A tyrosine stands on a strand at the middle of this binding site, flanked by a histidine and a leucine, with more strands to one side and helices to the other. It belongs to the target, a PqqD family peptide modification chaperone from Actinomycetota. Every structure and outcome described here is a computed prediction, plausible but untested by experiment.

Target sequence: MKTADDRAVEWVDDEAVVLNPETGDLHYLNAQAAIVYALILEHGYEGGLAEARRMFGAEKGFEGQLAELLADMVERGLLVDG

Starting binder, a 69-residue minibinder: NKKRRISREEFEEGVAEILRFAALLFREARRRREEEEEEEEEFLGSYFSDEEITRKVIRRIRELRELLQ

Modelled complex:
């Protein structure tokens, strides 16, 4: 898995909007979800998730919410097979 | 039909401006939702835009791309 290269990302403070220009999907990420996405952008899929788990892994329900977030990103084309 | 052409830099700036506006709309919509549904906020929150807003943003970006040199 990796982030798609042709996505437009715009940051407002610590939140993010990501556009898939091929589908027109706009994906709003709150501050914590935007951090997860940014970690994947910077460190790759595996490294970014490892860092996200270090930062947030103690949060109640984190793994379930992470799985849901990642599934949404795949569905919307923000994450693709690499 | 001769239209004004834009540079790659101008195109990228135009896209960023359009998305910044969209992000502000998302922020306002989320703020209203938090007032009504504060007890259900997720730690990793993600949402999709209104389909109509998304369609308008994509059309505007495609129009910018047609002007690209």
């Amino acid at each position: 898995m990796k982030t798609a290269d042709d996505r437009a990302v715009e940051w407002v403070d610590d939140e993010a909007v990501v556009l898939n220009p091929e589908t027109g999907d706009l994906h709003y990420l709150n501050a914590q979800a935007a951090i997860v996405y940014a970690l994947i952008l910077e460190h790759g899929y595996e490294g970014g998730l490892a860092e996200a788990r270090r930062m947030f892994g103690a949060e109640k329900g984190f793994e379930g919410q992470l799985a849901e977030l990642l599934a949404d990103m795949v569905e919307r084309g923000l994450l693709v097979d690499g | 039909n001769k239209k004004r052409r834009i540079s790659r830099e101008e195109f990228e700036e135009g896209v960023a401006e359009i998305l910044r506006f969209a992000a502000l709309l998302f922020r306002e919509a989320r703020r209203r939702r938090e007032e009504e549904e504060e007890e259900e906020e997720e730690f990793l929150g993600s949402y999709f835009s209104d389909e109509e807003i998304t369609r308008k943003v994509i059309r505007r970006i495609r129009e910018l791309r047609e002007l690209l040199q």

The binder lays its first helix across the target's strands, follows with a loop that runs past that tyrosine, Y28, and touches the target again with its second helix. Mutations always refer to the binder, and each variant is built on and compared with the best design so far.

What happens with R27E/L44F?

Result: The variant is predicted to bind worse, and the starting design stays. Binder R27 formed salt bridges with target D13 and E15, while binder L44 nestled among target A33, F62, L66 and L69. The model cannot place the variant reliably. Charge repulsion or crowding by the larger ring could be responsible.

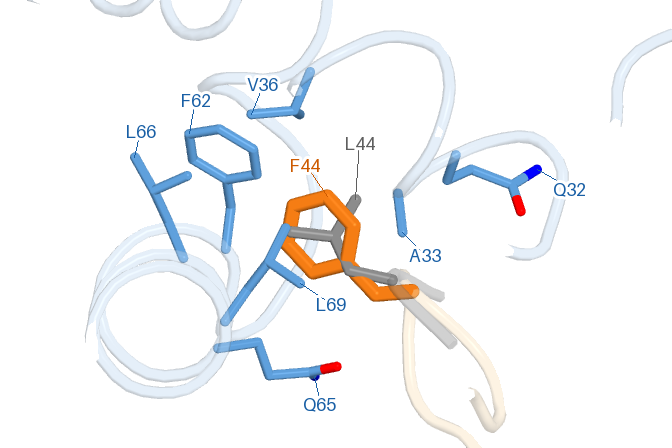
L44F near target A33, F62, L66 and L69, with the old side chain gray, the new one orange and target residues blue. Throughout, dashed lines are the polar contacts of just the one model drawn; some don't hold up in repeat predictions, and the text doesn't count them.

What does Y47I do?

Result: It is predicted to boost binding greatly and is carried forward. The tyrosine lay against target Y28, sharing a backbone hydrogen bond. Isoleucine instead contacts target H27, L29, L69, M73 and R76, and its backbone bonds to R76. Binder L44 and S46 gain backbone bonds to target A33 and N30. A branched aliphatic side chain apparently suits this largely hydrophobic pocket and reseats the loop.

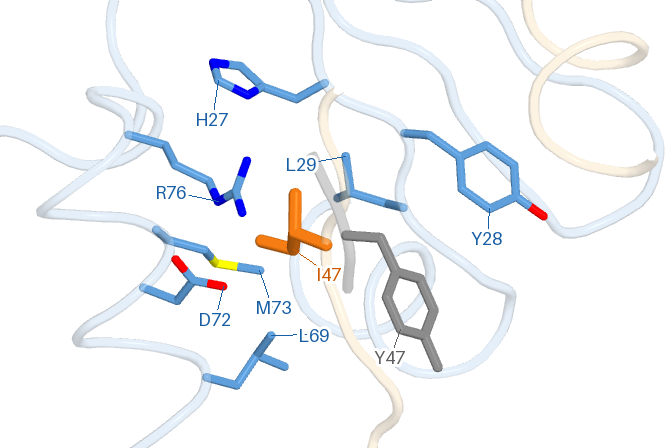
Y47I with target H27, Y28, L29, L69, M73 and R76.

How does L19I/F26L/L44S fare?

Result: It is far less likely to bind, by the model, and is dropped. Binder L19 and F26 covered the target's strands, and L44 touched target F62 and L66. No dependable pose emerges. Small, polar serine seems a poor substitute in a hydrophobic spot, but its effect is not isolated.

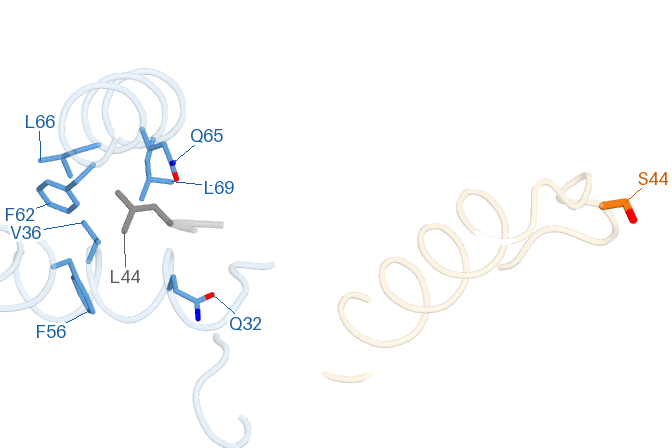
L44S near target F62, Q65 and L66, with the variant laid onto the earlier design's pose.

What follows from I47V?

Result: The variant is inferior by the score, so isoleucine stays. Valine, one carbon shorter, keeps target H27, L29 and R76 and adds D72, but loses L69, M73 and the hydrogen bond to R76. The loop's backbone bonds to the backbones of target A33 and N30 also go, suggesting looser anchoring in this design.

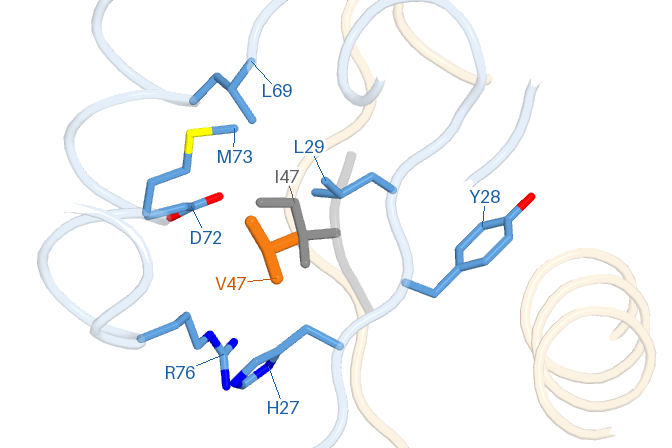
I47V with target H27, L29, L69, D72, M73 and R76.

What is the effect of A23I/F26M?

Result: The pair is predicted to bind better and becomes the best design so far. Binder A23 touched only target V12, whereas isoleucine also reaches W11, E15, A16, V17 and Y28. Methionine keeps the phenylalanine's contacts with target L26 and Y28. Fuller coverage of the strands is a plausible reason, though both mutations arrive together.

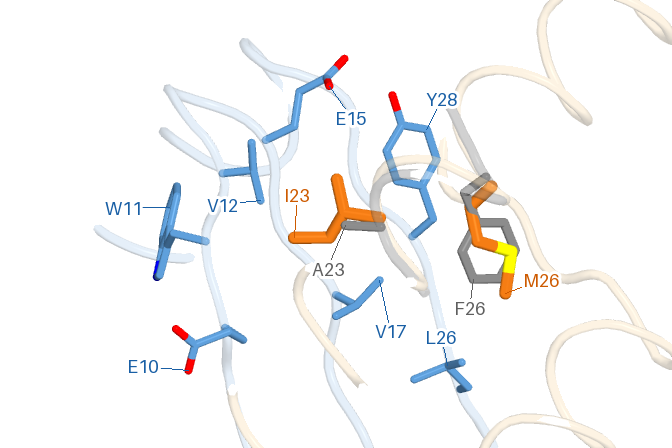
A23I/F26M against target W11, V12, V17, L26 and Y28.

How does I47V behave in this new background?

Result: Predicted binding is essentially unchanged, and isoleucine is retained. Valine gives up target L69 but holds M73, adds L78 and shifts its backbone hydrogen bond from R76 to D72. The cost of the shorter side chain evidently depends on the rest of the binder.

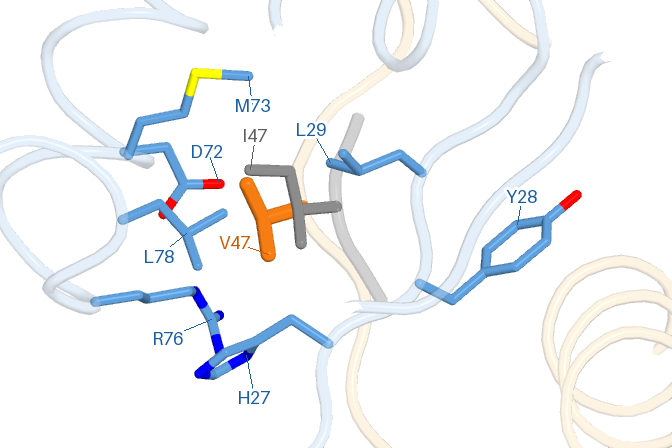
I47V with target H27, L29, D72, M73, R76 and L78.

What comes of A16I/R30A/F43L?

Result: The variant is about level by the score and is not kept. Binder positions 16 and 30 still touch target E10 and Y28, respectively. Leucine at 43 trades target Q32 and F56 for F62, keeping E59 and the backbone bond to Q65. Another hydrophobic residue seems able to serve there.

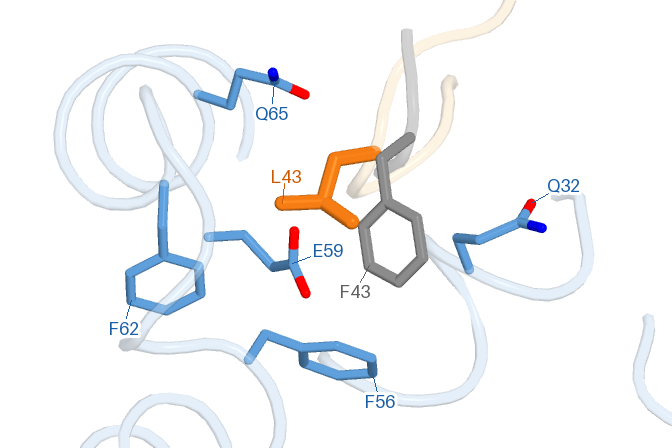
F43L beside target Q32, F56, E59, F62 and Q65.

And K2S/M26F/F48E?

Result: It is about as likely to bind, by the model, and is set aside. Binder position 2 has no lasting contact either way. Phenylalanine at 26 adds target V17. Glutamate at 48 preserves the contact and backbone hydrogen bond with target Y28, so this position appears to work mainly through its backbone.

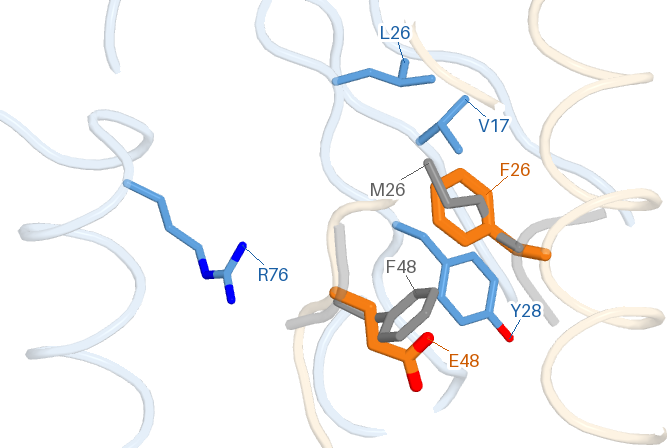
M26F/F48E with target V17, L26, Y28 and R76.

What does M26V/F43R do?

Result: It is predicted to diminish binding and is discarded. Valine keeps target Y28 but no longer reaches L26. Arginine only grazes target Q65, where phenylalanine had bonded through its backbone and also lain against Q32, F56 and E59. Lost packing at either position could explain the decline.

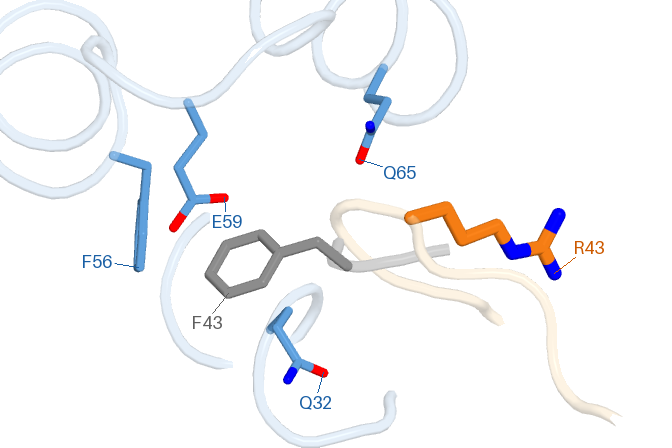
F43R near target Q32, F56, E59 and Q65.

How does L19Y/E41M/E42K compare?

Result: It is predicted to bind much worse and is not adopted. Tyrosine keeps target E10 and V17 but loses target L19, and binder R20 loses its salt bridge to E10. Methionine forfeits binder E41's hydrogen bond to target N30. Lysine turns a like-charge encounter with target E68 into a salt bridge, which does not rescue the combination.

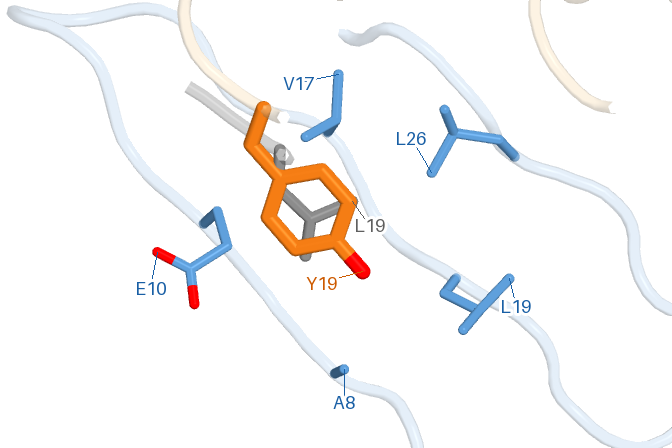
L19Y over target E10, V17 and L19.

What happens with L24D/F48H/T54F?

Result: The variant is far inferior by the score and is rejected. Binder L24 only brushed target V12, F48 paired with Y28, and T54 touched L26. The variant has no trustworthy placement, and the old contacts do not reveal which mutation is responsible.

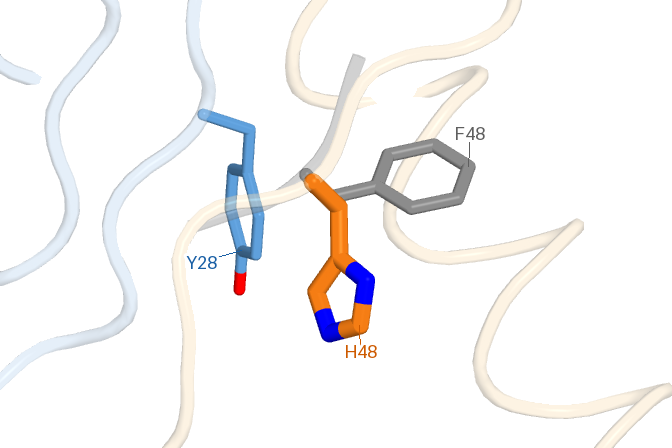
F48H next to target Y28.

What about E42P/S46G?

Result: Predicted binding hardly moves, so the best design so far stands. Proline removes a negative charge near target E68 but makes only glancing contact with Q65. Glycine forms backbone hydrogen bonds with target N30, which serine had scarcely touched. These changes bring no net benefit.

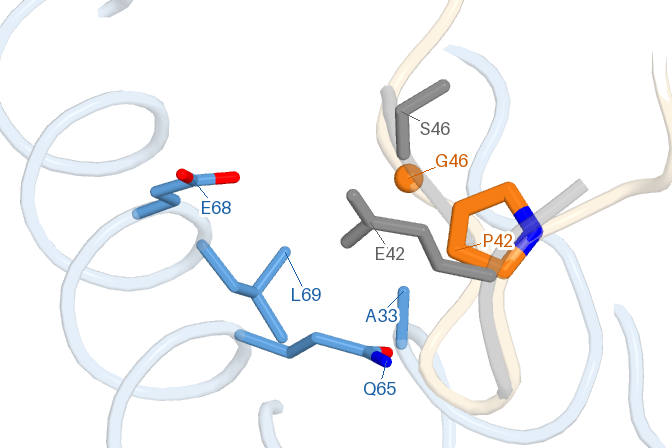
E42P/S46G near target A33, Q65, E68 and L69.

How does L19W/I47F fare?

Result: It is predicted to diminish binding sharply and is dropped. Binder L19 rested on target E10, V17 and L19, and I47 filled the pocket by target L29 and M73. The model finds no convincing arrangement for the variant. Either aromatic ring may be too bulky for its place.

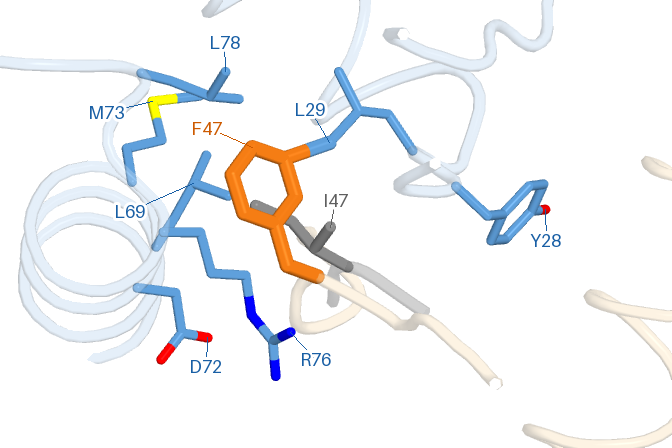
I47F among target L29, L69, M73 and R76.

What is the effect of F43Y/L44N?

Result: The pair is much less likely to bind, by the model, and is not kept. Binder F43 and L44 covered target F56, F62 and L66, but the variant's position is uncertain. Both mutations add polar groups, and burying asparagine among hydrophobic residues would probably be costly.

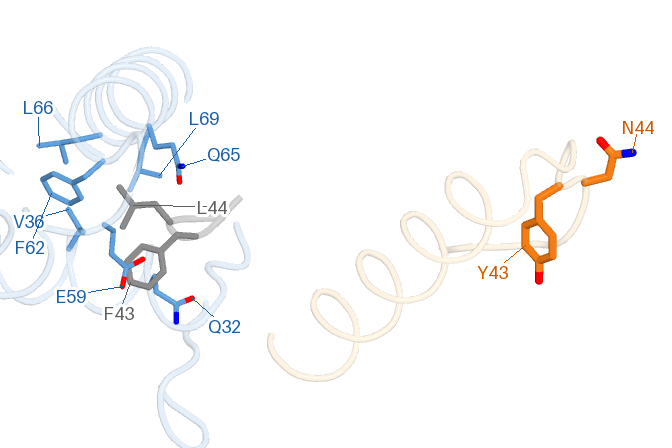
F43Y/L44N near target Q32, F62, Q65 and L66, with the variant laid onto the earlier design's pose.

What comes of L19F/A22Y/F43M?

Result: The variant is predicted to bind far worse and is set aside. Binder L19 and A22 faced the strands, A22 just skimming target L26, while F43 lay on target F56. No reliable complex results. New rings on the helix may prevent a close fit, though the methionine cannot be cleared of blame.

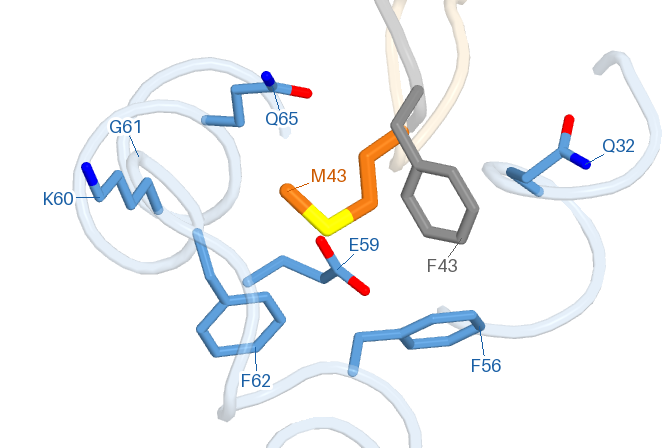
F43M beside target Q32, F56, E59 and F62.

What does A16K/R20M/A22K do?

Result: It is greatly inferior by the score and is discarded. Binder A16 touched target E10, and R20 formed a salt bridge with it. The variant cannot be positioned with confidence. Methionine cannot make that bridge, and lysine at 22 may sit badly near hydrophobic target L26.

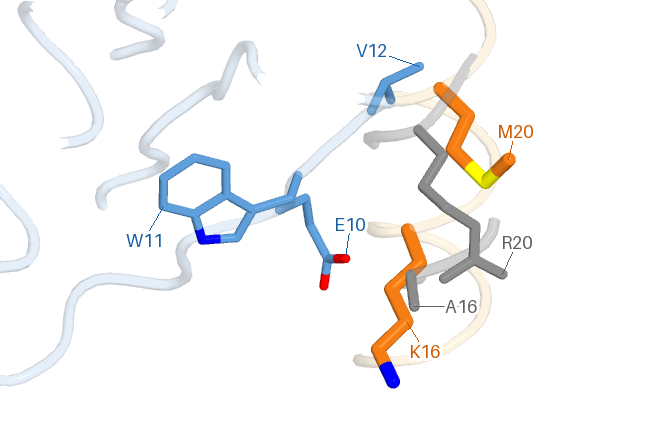
A16K/R20M near target E10, W11 and V12.

How does L19A/I23F/S49Q compare?

Result: It is predicted to bind much worse and is not adopted. Alanine loses target V17 and L19, and phenylalanine loses target W11 and A16. Glutamine touches target H27 but lacks serine's hydrogen bonds to H27, R76 and the L26 backbone. Helix and loop both seem less well seated.

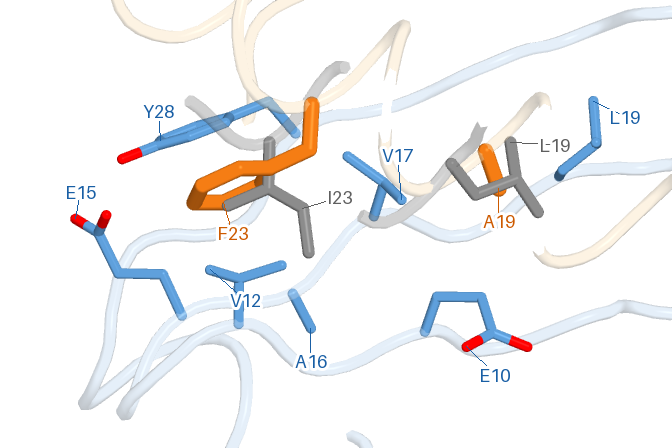
L19A/I23F against target E10, V12, V17, L19 and Y28.

What happens with R30N/I47V/F48E?

Result: The variant is more likely to bind, by the model, and is carried forward. Binder N30 and E48 preserve their predecessors' contacts with target Y28. Valine keeps target H27, L29 and the backbone bond to R76, exchanging L69, D72 and M73 for L78. Binder R27 regains a salt bridge to target D13 and S46 bonds to target N30, although S49 loses its bonds to target L26 and H27. Valine alone brought no gain earlier, so the advantage may lie in the combination.

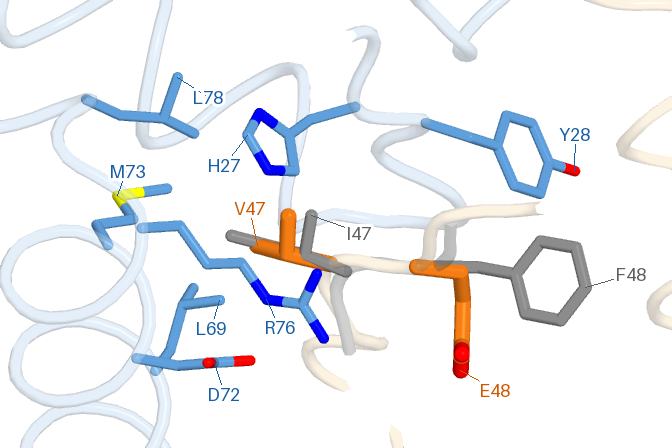
I47V/F48E with target H27, Y28, R76 and L78.

That variant is the best overall. It differs from the start by A23I/F26M/R30N/Y47V/F48E and is predicted to bind far better, with a confidently modelled interface.

Final binder: NKKRRISREEFEEGVAEILRFAILLMREANRRREEEEEEEEEFLGSVESDEEITRKVIRRIRELRELLQ

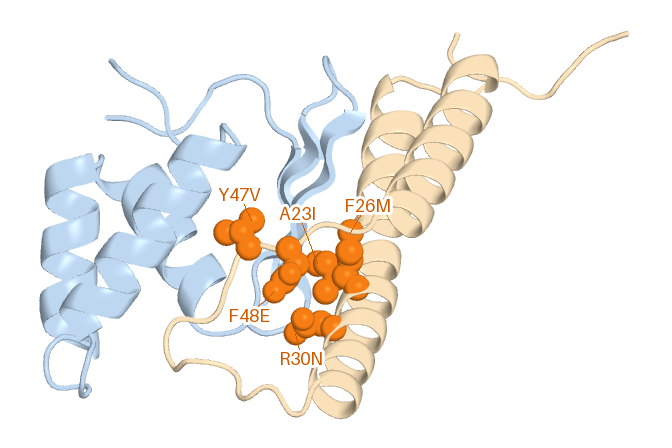
The whole final complex, with the target pale blue, the binder pale orange and side chains that differ from the start as orange spheres.

The predictions favor a binder that covers the target's strands with a helix and anchors a loop beside them. The clearest preference is for a branched aliphatic residue at binder position 47, facing target H27, L29 and R76: isoleucine or, in a suitable background, valine. The loop also does well with leucine at 44 against target F62 and L66, phenylalanine or leucine at 43, and backbone hydrogen bonds to target Y28, N30, A33 and Q65. Position 48 accepts phenylalanine or glutamate.

On the helix, the predictions favor leucine at 19, isoleucine at 23 and methionine or phenylalanine at 26, over target V12, V17 and L26. Arginines at 20 and 27 complement the target's acidic E10, D13 and E15.

They disfavor aromatic rings at binder positions 19 and 47, polar or bulkier residues at 44, arginine at 43 and loss of either helix salt-bridging arginine. Most of these warnings come from combined mutations, so each is tentative on its own.